The target was a C-type lysozyme inhibitor domain-containing protein from Pseudoalteromonas. Its site was a patch of strands and loops, with aromatic side chains set among polar and charged ones.

Target sequence: MKKLALLSLLLLASTAQAKEVTCSDKISSISMQSNGSVWIWPDRHETLKLEPTHPNFYEYLGMMFYAMKSDKTVVYKADNGEHISNKCHDTKFGLYPLHDVLRMN

Starting minibinder, 81 residues: LPRASLTEEEKEFYKKDLEFLVREVKNHPKGSPVVKRTRKRLEDFLEDLEKKLRKYEYSEEDRELLEDLIRRIKKVLKGMD

Computed backbone of the complex, before any changes:
């Protein structure tokens, strides 16, 4: 009974693998799409998508532009898609939703 | 092979990403950190596209786009050597 309960807990922890990754990078380019979506190219990591429906759309857009212009590093969270890894460097090629901008350095 | 398709967003992203990477190669000195990481991103892009074609069956239109992108990336990489 305790072994089955522990196994169930381990399975739950495995399925709780984050779809979110935290990255630190400078910003190479920002492009506004015709539909209002904003695509953001970090220096080393996969391209980010910021939608106008994001609750912090204007704040995060401003922070990304400022970081790019000021050559500052941004710490941000992005959707990791279907990939299980919690490490930024394991982000697969693609266009990933921007979740949060945590700080600039 | 399982069927797949490209959304209009994916197609536009692939085109714009390649345009951006080509500009990065052209606008920076050979051997610069920018060109080195841009080469890595082009290699990852190529690997991803080739993997998609191996794993999935696409419409003729989508396959032709992917194959065109692959040819263009290989040409850029060859020119960086």
């Amino acid at each position: 009974m305790k072994k089955l309960a522990l196994l169930s807990l381990l399975l739950l922890a495995s399925t709780a693998q984050a779809k979110e990754v935290t990255c630190s990078d400078k910003i190479s380019s920002i492009s506004m799409q015709s539909n209002g979506s904003v695509w953001i190219w970090p220096d080393r990591h996969e391209t980010l998508k910021l939608e106008p429906t994001h609750p912090n759309f204007y704040e995060y857009l401003g922070m990304m532009f400022y970081a790019m212009k000021s050559d500052k590093t941004v710490v941000y969270k992005a959707d990791n898609g279907e990939h299980i890894s919690n490490k930024c460097h394991d982000t697969k090629f693609g266009l990933y939703p921007l979740h949060d901008v945590l700080r600039m350095n | 092979l399982p069927r797949a398709s490209l959304t209009e967003e994916e197609k536009e992203f692939y085109k714009k990403d390649l345009e951006f990477l080509v500009r990065e190669v052209k606008n920076h000195p050979k051997g610069s950190p920018v060109v080195k990481r841009t080469r890595k991103r082009l290699e990852d892009f190529l690997e991803d596209l080739e993997k998609k074609l191996r794993k999935y069956e696409y419409s003729e239109e989508d396959r032709e786009l992917l194959e065109d992108l692959i040819r263009r990336i290989k040409k850029v990489l060859k020119g960086m050597d």

On the binder's first helix, Phe13 lay against target Trp39, Thr47, Phe93, Gly94 and Leu95, while Asp17 and Phe20 met target Trp41. The second helix reached the target's loops, with Arg37 at Asp43, Arg41 at His45, and Phe45 and Asp48 at Phe93. All structures and binding outcomes here were computed, not measured. Each candidate carried swaps in the binder and was compared with the template, the best design up to that point.

Phe13→Ile/Asp17→Gly was expected to be a far weaker binder. The candidate could not be placed reliably on the target. It gave up both the ring that spanned the hydrophobic patch and the side chain that hydrogen-bonded to target Trp41. Either loss could have mattered, as could glycine's tendency to loosen a helix.

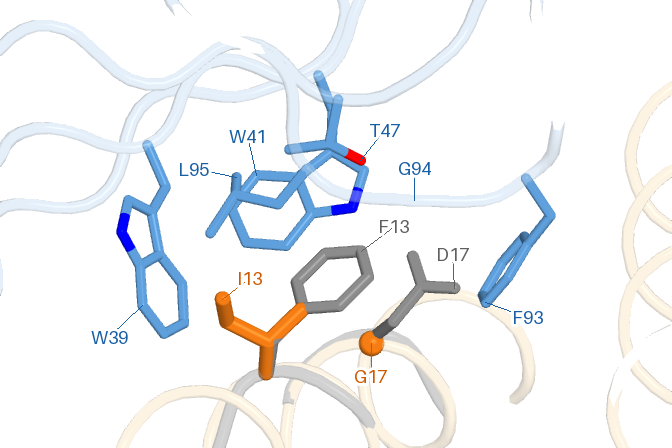
Phe13→Ile/Asp17→Gly laid onto the template's pose, with old side chains gray, new ones orange, and target residues including Trp39, Trp41 and Phe93 blue. These views use one predicted model apiece and draw its polar contacts as dashes; a bond that most other predictions lack is treated as absent in the text.

With Phe13→Tyr/Lys16→Arg, predicted affinity decreased. Tyr13 kept the old ring's contacts and added a hydrogen bond to target Thr47. Arg16 rested against target Trp39 and Trp41 but lacked lysine's hydrogen bond to Gln33. That missing bond was a plausible cost, although the swaps were not separated.

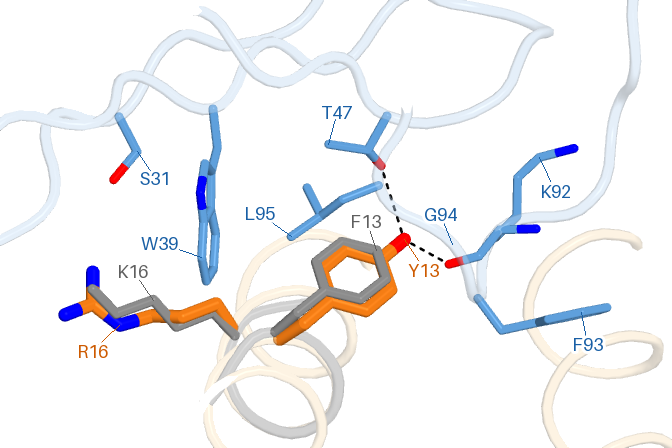
Phe13→Tyr/Lys16→Arg near target Ser31, Trp39, Thr47 and Phe93.

Asp17→Leu/Arg41→Tyr/Asp48→Asn was predicted to diminish binding severely, and no dependable complex emerged. Leucine could not reproduce Asp17's hydrogen bond to target Trp41, and a rigid tyrosine was unlikely to match Arg41's bonds to the target's Thr47 and His45 backbone. The effect of changing position 48, beside target Phe93, remained unknown.

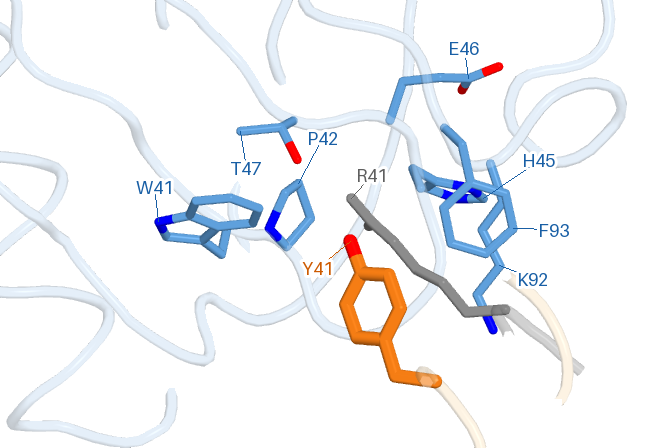
Arg41→Tyr among target His45, Glu46, Thr47 and Phe93.

Predicted affinity rose with Phe45→Met/Asp48→Pro, and this candidate became the template. Both positions still touched target Phe93, which gained a contact with binder Leu49 and lost one with Asp17. Removing a carboxylate from beside the aromatic ring may have helped, or proline may have adjusted the helix, but the contacts did not settle the cause.

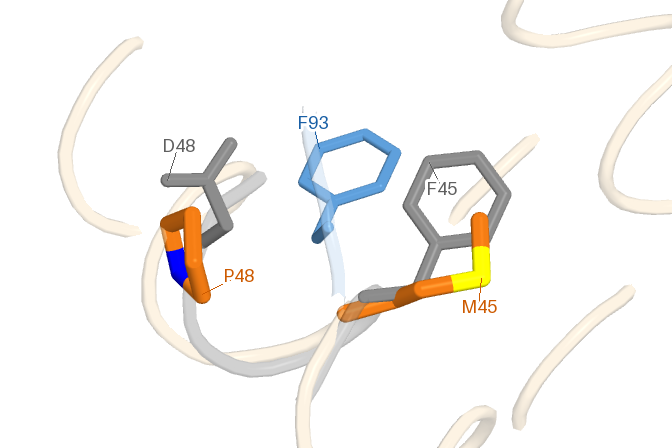
Phe45→Met/Asp48→Pro beside target Phe93.

For Lys16→Arg/Leu49→Val, predicted affinity fell sharply. Arginine again stayed against target Trp39 without bonding to Gln33, while the smaller Val49 still reached target Phe93. Binder Arg37 also lost its hydrogen bond to the target's Asp43 backbone. The repeated loss at Gln33 suggested that arginine fitted position 16 poorly, despite sharing lysine's charge.

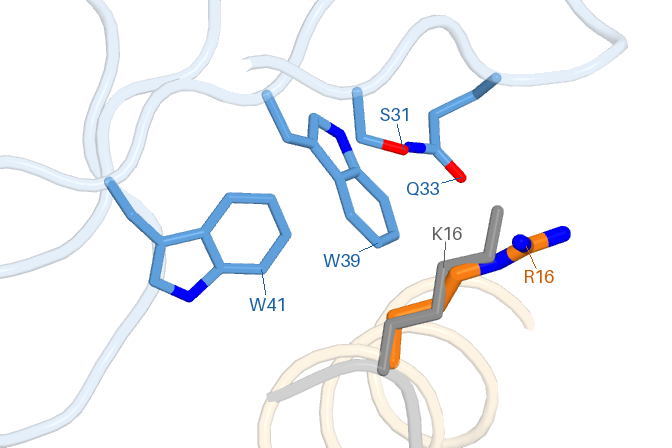
Lys16→Arg with target Ser31, Gln33, Trp39 and Trp41.

The Phe13→Arg/Glu24→Asp/Met45→Ala candidate was expected to be a much weaker binder, and its placement was too uncertain to read contacts from. Arginine would have brought charge into the hydrophobic patch that Phe13 filled, and alanine offered target Phe93 less surface than methionine. Glu24 had only grazed target Ser28, so shortening it seemed a less likely cause.

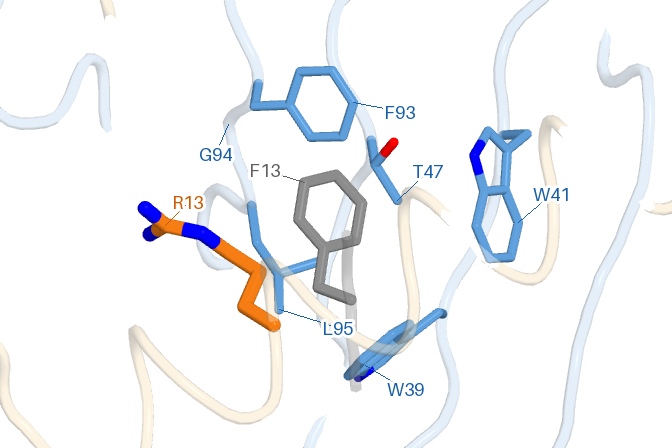
Phe13→Arg amid target Trp39, Trp41, Phe93 and Leu95.

Lys16→Gln/Glu24→Arg/Met45→Phe was predicted to boost binding, and all three swaps entered the template alongside Pro48. Gln16, whose amide can both donate and accept hydrogen bonds, kept the link to target Gln33, added one to Ser31, and lay against Trp39 and Trp41. Arg24 hydrogen-bonded to target Ser28 and formed a salt bridge with Asp43, a pairing unavailable to glutamate. The restored Phe45 met target Phe93, as methionine had.

Elsewhere, binder Arg41 gained a salt bridge with target Glu46, while Arg37 lost its bond to the target's Asp43 backbone and Leu49 left target Phe93. Better polar pairing probably outweighed those losses, though no single swap could take the credit.

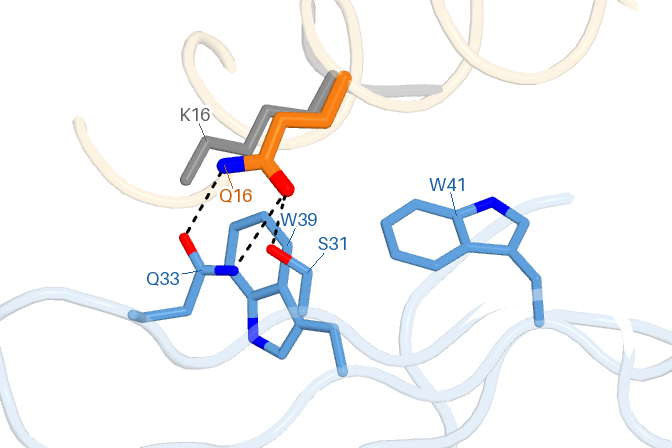
Lys16→Gln facing target Ser31, Gln33, Trp39 and Trp41.

With Phe20→Tyr/Asp44→Asn, predicted affinity increased, and the pair was carried into the template. Tyr20 preserved the ring's contacts with target Ser28, Ser29 and Trp41 while adding a hydrogen bond to Ser28. Position 44 stayed peripheral, now brushing target Asp90 and Thr91 as well as Phe93, and binder Arg41 settled against target Glu46. The gain may have come from the new bond, from shedding negative charge near acidic loops, or from both.

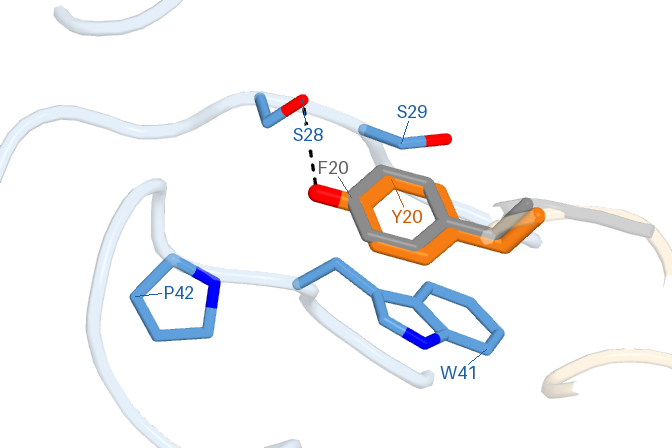
Phe20→Tyr next to target Ser28, Ser29, Trp41 and Pro42.

Predicted affinity fell steeply with Tyr20→Leu/Asn44→Arg. Leucine still touched target Ser29 and Trp41 but no longer reached Ser28. Arg44 formed a salt bridge with target Glu46, while binder Arg24 lost its salt bridge and backbone hydrogen bond with target Asp43. The new charge pair apparently could not make up for the disruption along the first helix.

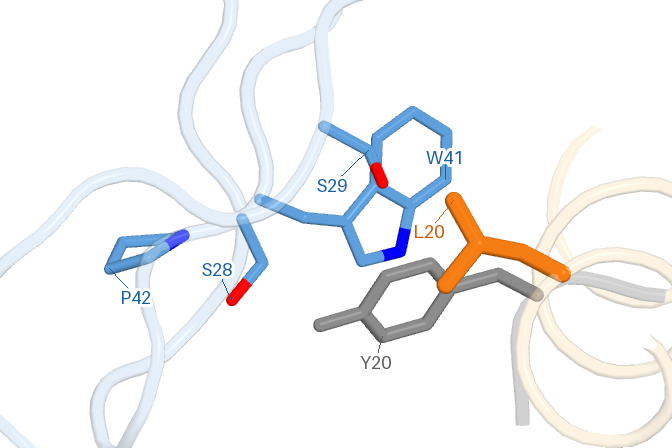
Tyr20→Leu beside target Ser28, Ser29, Trp41 and Pro42.

Glu12→Gly/Phe13→Tyr left predicted affinity essentially unchanged, and the template was kept. Glycine gave up most of Glu12's contact with target Trp39. Tyr13 retained the ring's contacts and hydrogen-bonded to target Thr47 and the Gly94 backbone. The effects may have cancelled, or both may have been small. Tyrosine thus looked tolerable here, which cast more suspicion on Arg16 in their earlier pairing.

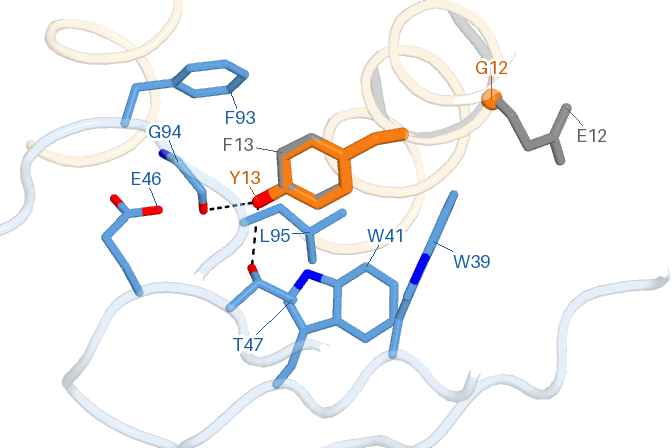
Glu12→Gly/Phe13→Tyr with target Trp39, Thr47, Phe93 and Gly94.

Glu9→Phe/Pro48→Met was predicted to diminish binding greatly. Phe9 still touched target Trp39 and Leu95 and removed a like-charge approach to Glu51, but it forfeited the salt bridge with Lys49. Met48 remained against target Phe93, while binder Arg41 lost its hydrogen bond to the target's His45 backbone. The lost polar links were plausible causes, as was a change in the helix without proline.

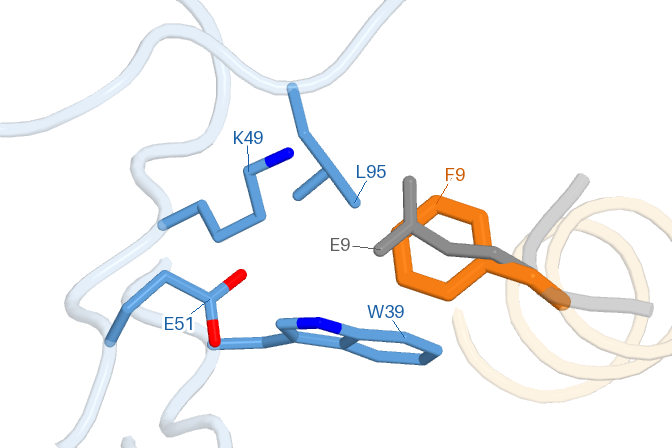
Glu9→Phe near target Trp39, Lys49, Glu51 and Leu95.

Tyr20→Gln/Phe45→Met was expected to be a far weaker binder. Gln20 hydrogen-bonded to target Ser29 instead of Ser28 and kept contact with Trp41, but binder Arg24 lost its salt bridge with target Asp43. Met45 still met target Phe93 and had belonged to an earlier template, so the missing ring at position 20 seemed the likelier cause.

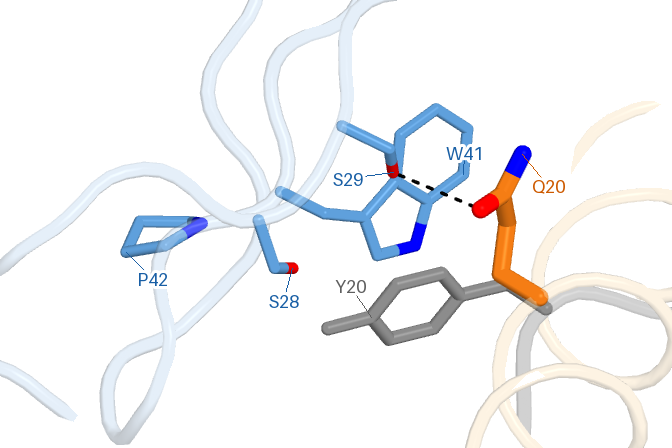
Tyr20→Gln facing target Ser28, Ser29, Trp41 and Pro42.

For Asp17→Ser/Tyr20→Thr, predicted affinity decreased by a wide margin. Ser17 touched target Trp41 and Phe93 without aspartate's hydrogen bond, and Thr20 reached only Trp41. Binder Pro48 left target Phe93, and Arg24 again lost its salt bridge with target Asp43. That recurring loss suggested that a ring at position 20 helped to position Arg24, one helical turn away.

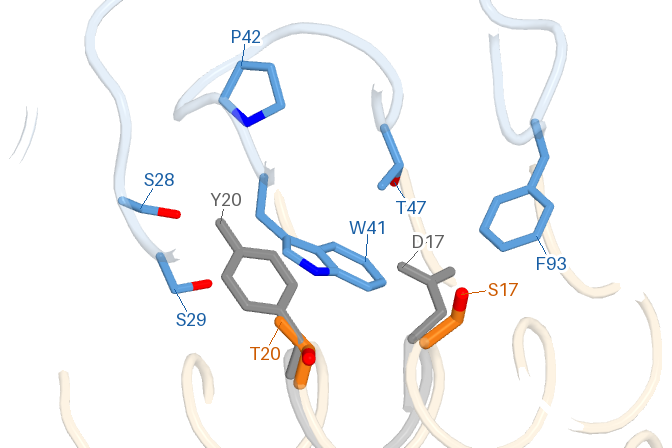
Asp17→Ser/Tyr20→Thr among target Ser28, Ser29, Trp41 and Phe93.

Predicted affinity fell heavily with Glu9→Phe/Arg24→Asp, and modelling gave no trustworthy bound arrangement. The swaps removed the charges that had paired with target Lys49 and Asp43 at opposite ends of the first helix. In the template's orientation, Asp24 would also have faced a like charge.

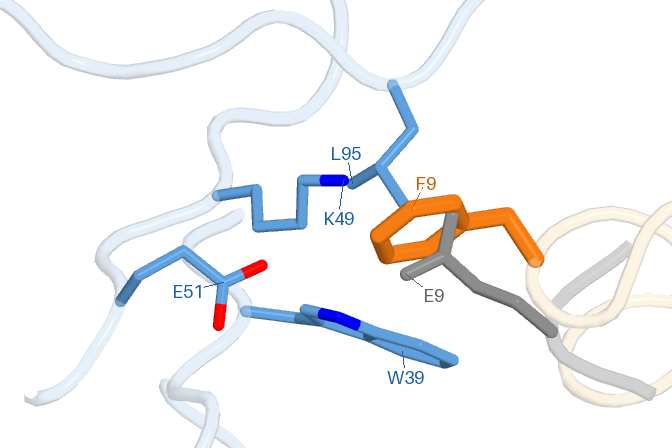
Glu9→Phe laid onto the template's pose, with target Trp39, Lys49, Glu51 and Leu95.

The Glu9→Asp/Tyr20→Lys/Arg24→Lys candidate was expected to be a much weaker binder, with no reliable position on the target. Positions 9 and 24 kept their charges, but aspartate may have been too short for target Lys49, and lysine lacked the branched head arginine had offered to target Ser28 and Asp43. Losing the Tyr20 ring might also have been enough alone.

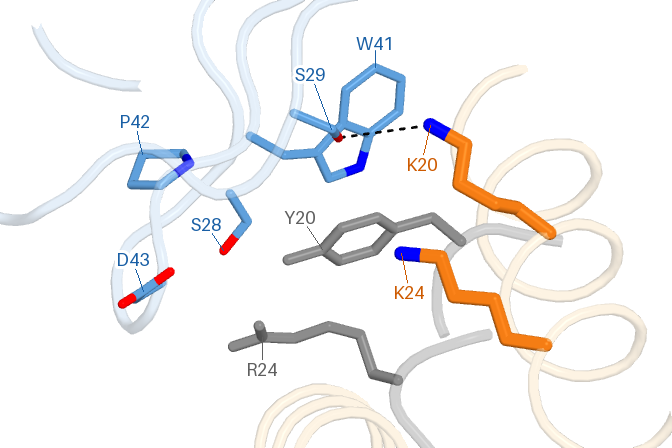
Tyr20→Lys/Arg24→Lys near target Ser28, Ser29, Trp41 and Asp43.

Asp17→Met/Arg41→Met was predicted to diminish binding. Met17 traded the hydrogen bond to target Trp41 for nonpolar contact with Trp41 and Phe93. Met41 touched target Thr91, giving up arginine's links to the His45 backbone and Glu46. New hydrogen bonds, from binder Tyr20 to the target's Pro42 backbone and from Asn44 to target Thr91, may have softened the loss.

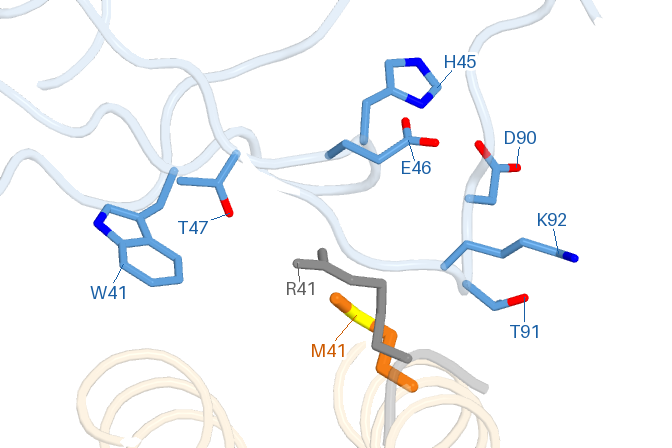
Arg41→Met amid target His45, Glu46, Thr47 and Thr91.

The best design overall was the template carrying Lys16→Gln/Phe20→Tyr/Glu24→Arg/Asp44→Asn/Asp48→Pro relative to the start. It was expected to be a far stronger binder than the starting design, and its interface was modelled with confidence.

Final sequence: LPRASLTEEEKEFYKQDLEYLVRRVKNHPKGSPVVKRTRKRLENFLEPLEKKLRKYEYSEEDRELLEDLIRRIKKVLKGMD

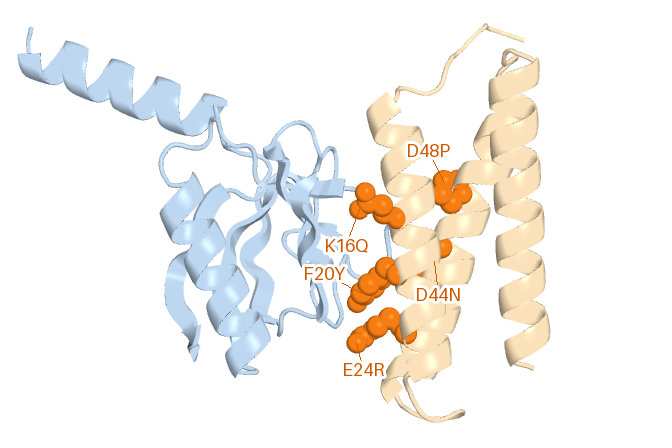
The whole final complex, with the target pale blue, the binder pale orange, and side chains that differ from the start as orange spheres.

For this target, the predictions favored an aromatic core flanked by well-matched polar groups. Binder position 13 suited phenylalanine, or possibly tyrosine, among target Trp39, Trp41, Phe93 and Leu95. Position 20 suited a ring against target Trp41, with tyrosine also bonding to Ser28. Binder Phe45 and Pro48 covered target Phe93, with a neutral Asn44 nearby. Around this core, the favored binder-to-target pairings were Glu9 with Lys49, Gln16 with Ser31 and Gln33, Asp17 with Trp41, Arg24 and Arg37 with Asp43, and Arg41 with Glu46 and the His45 backbone.

The predictions disfavored candidates that lost the ring at binder position 13 or 20, placed arginine at 16 or aspartate at 24, or exchanged the charged side chains at 9, 17 or 41 for hydrophobic ones. Because the swaps always came in groups, each of these preferences remained an inference from combinations.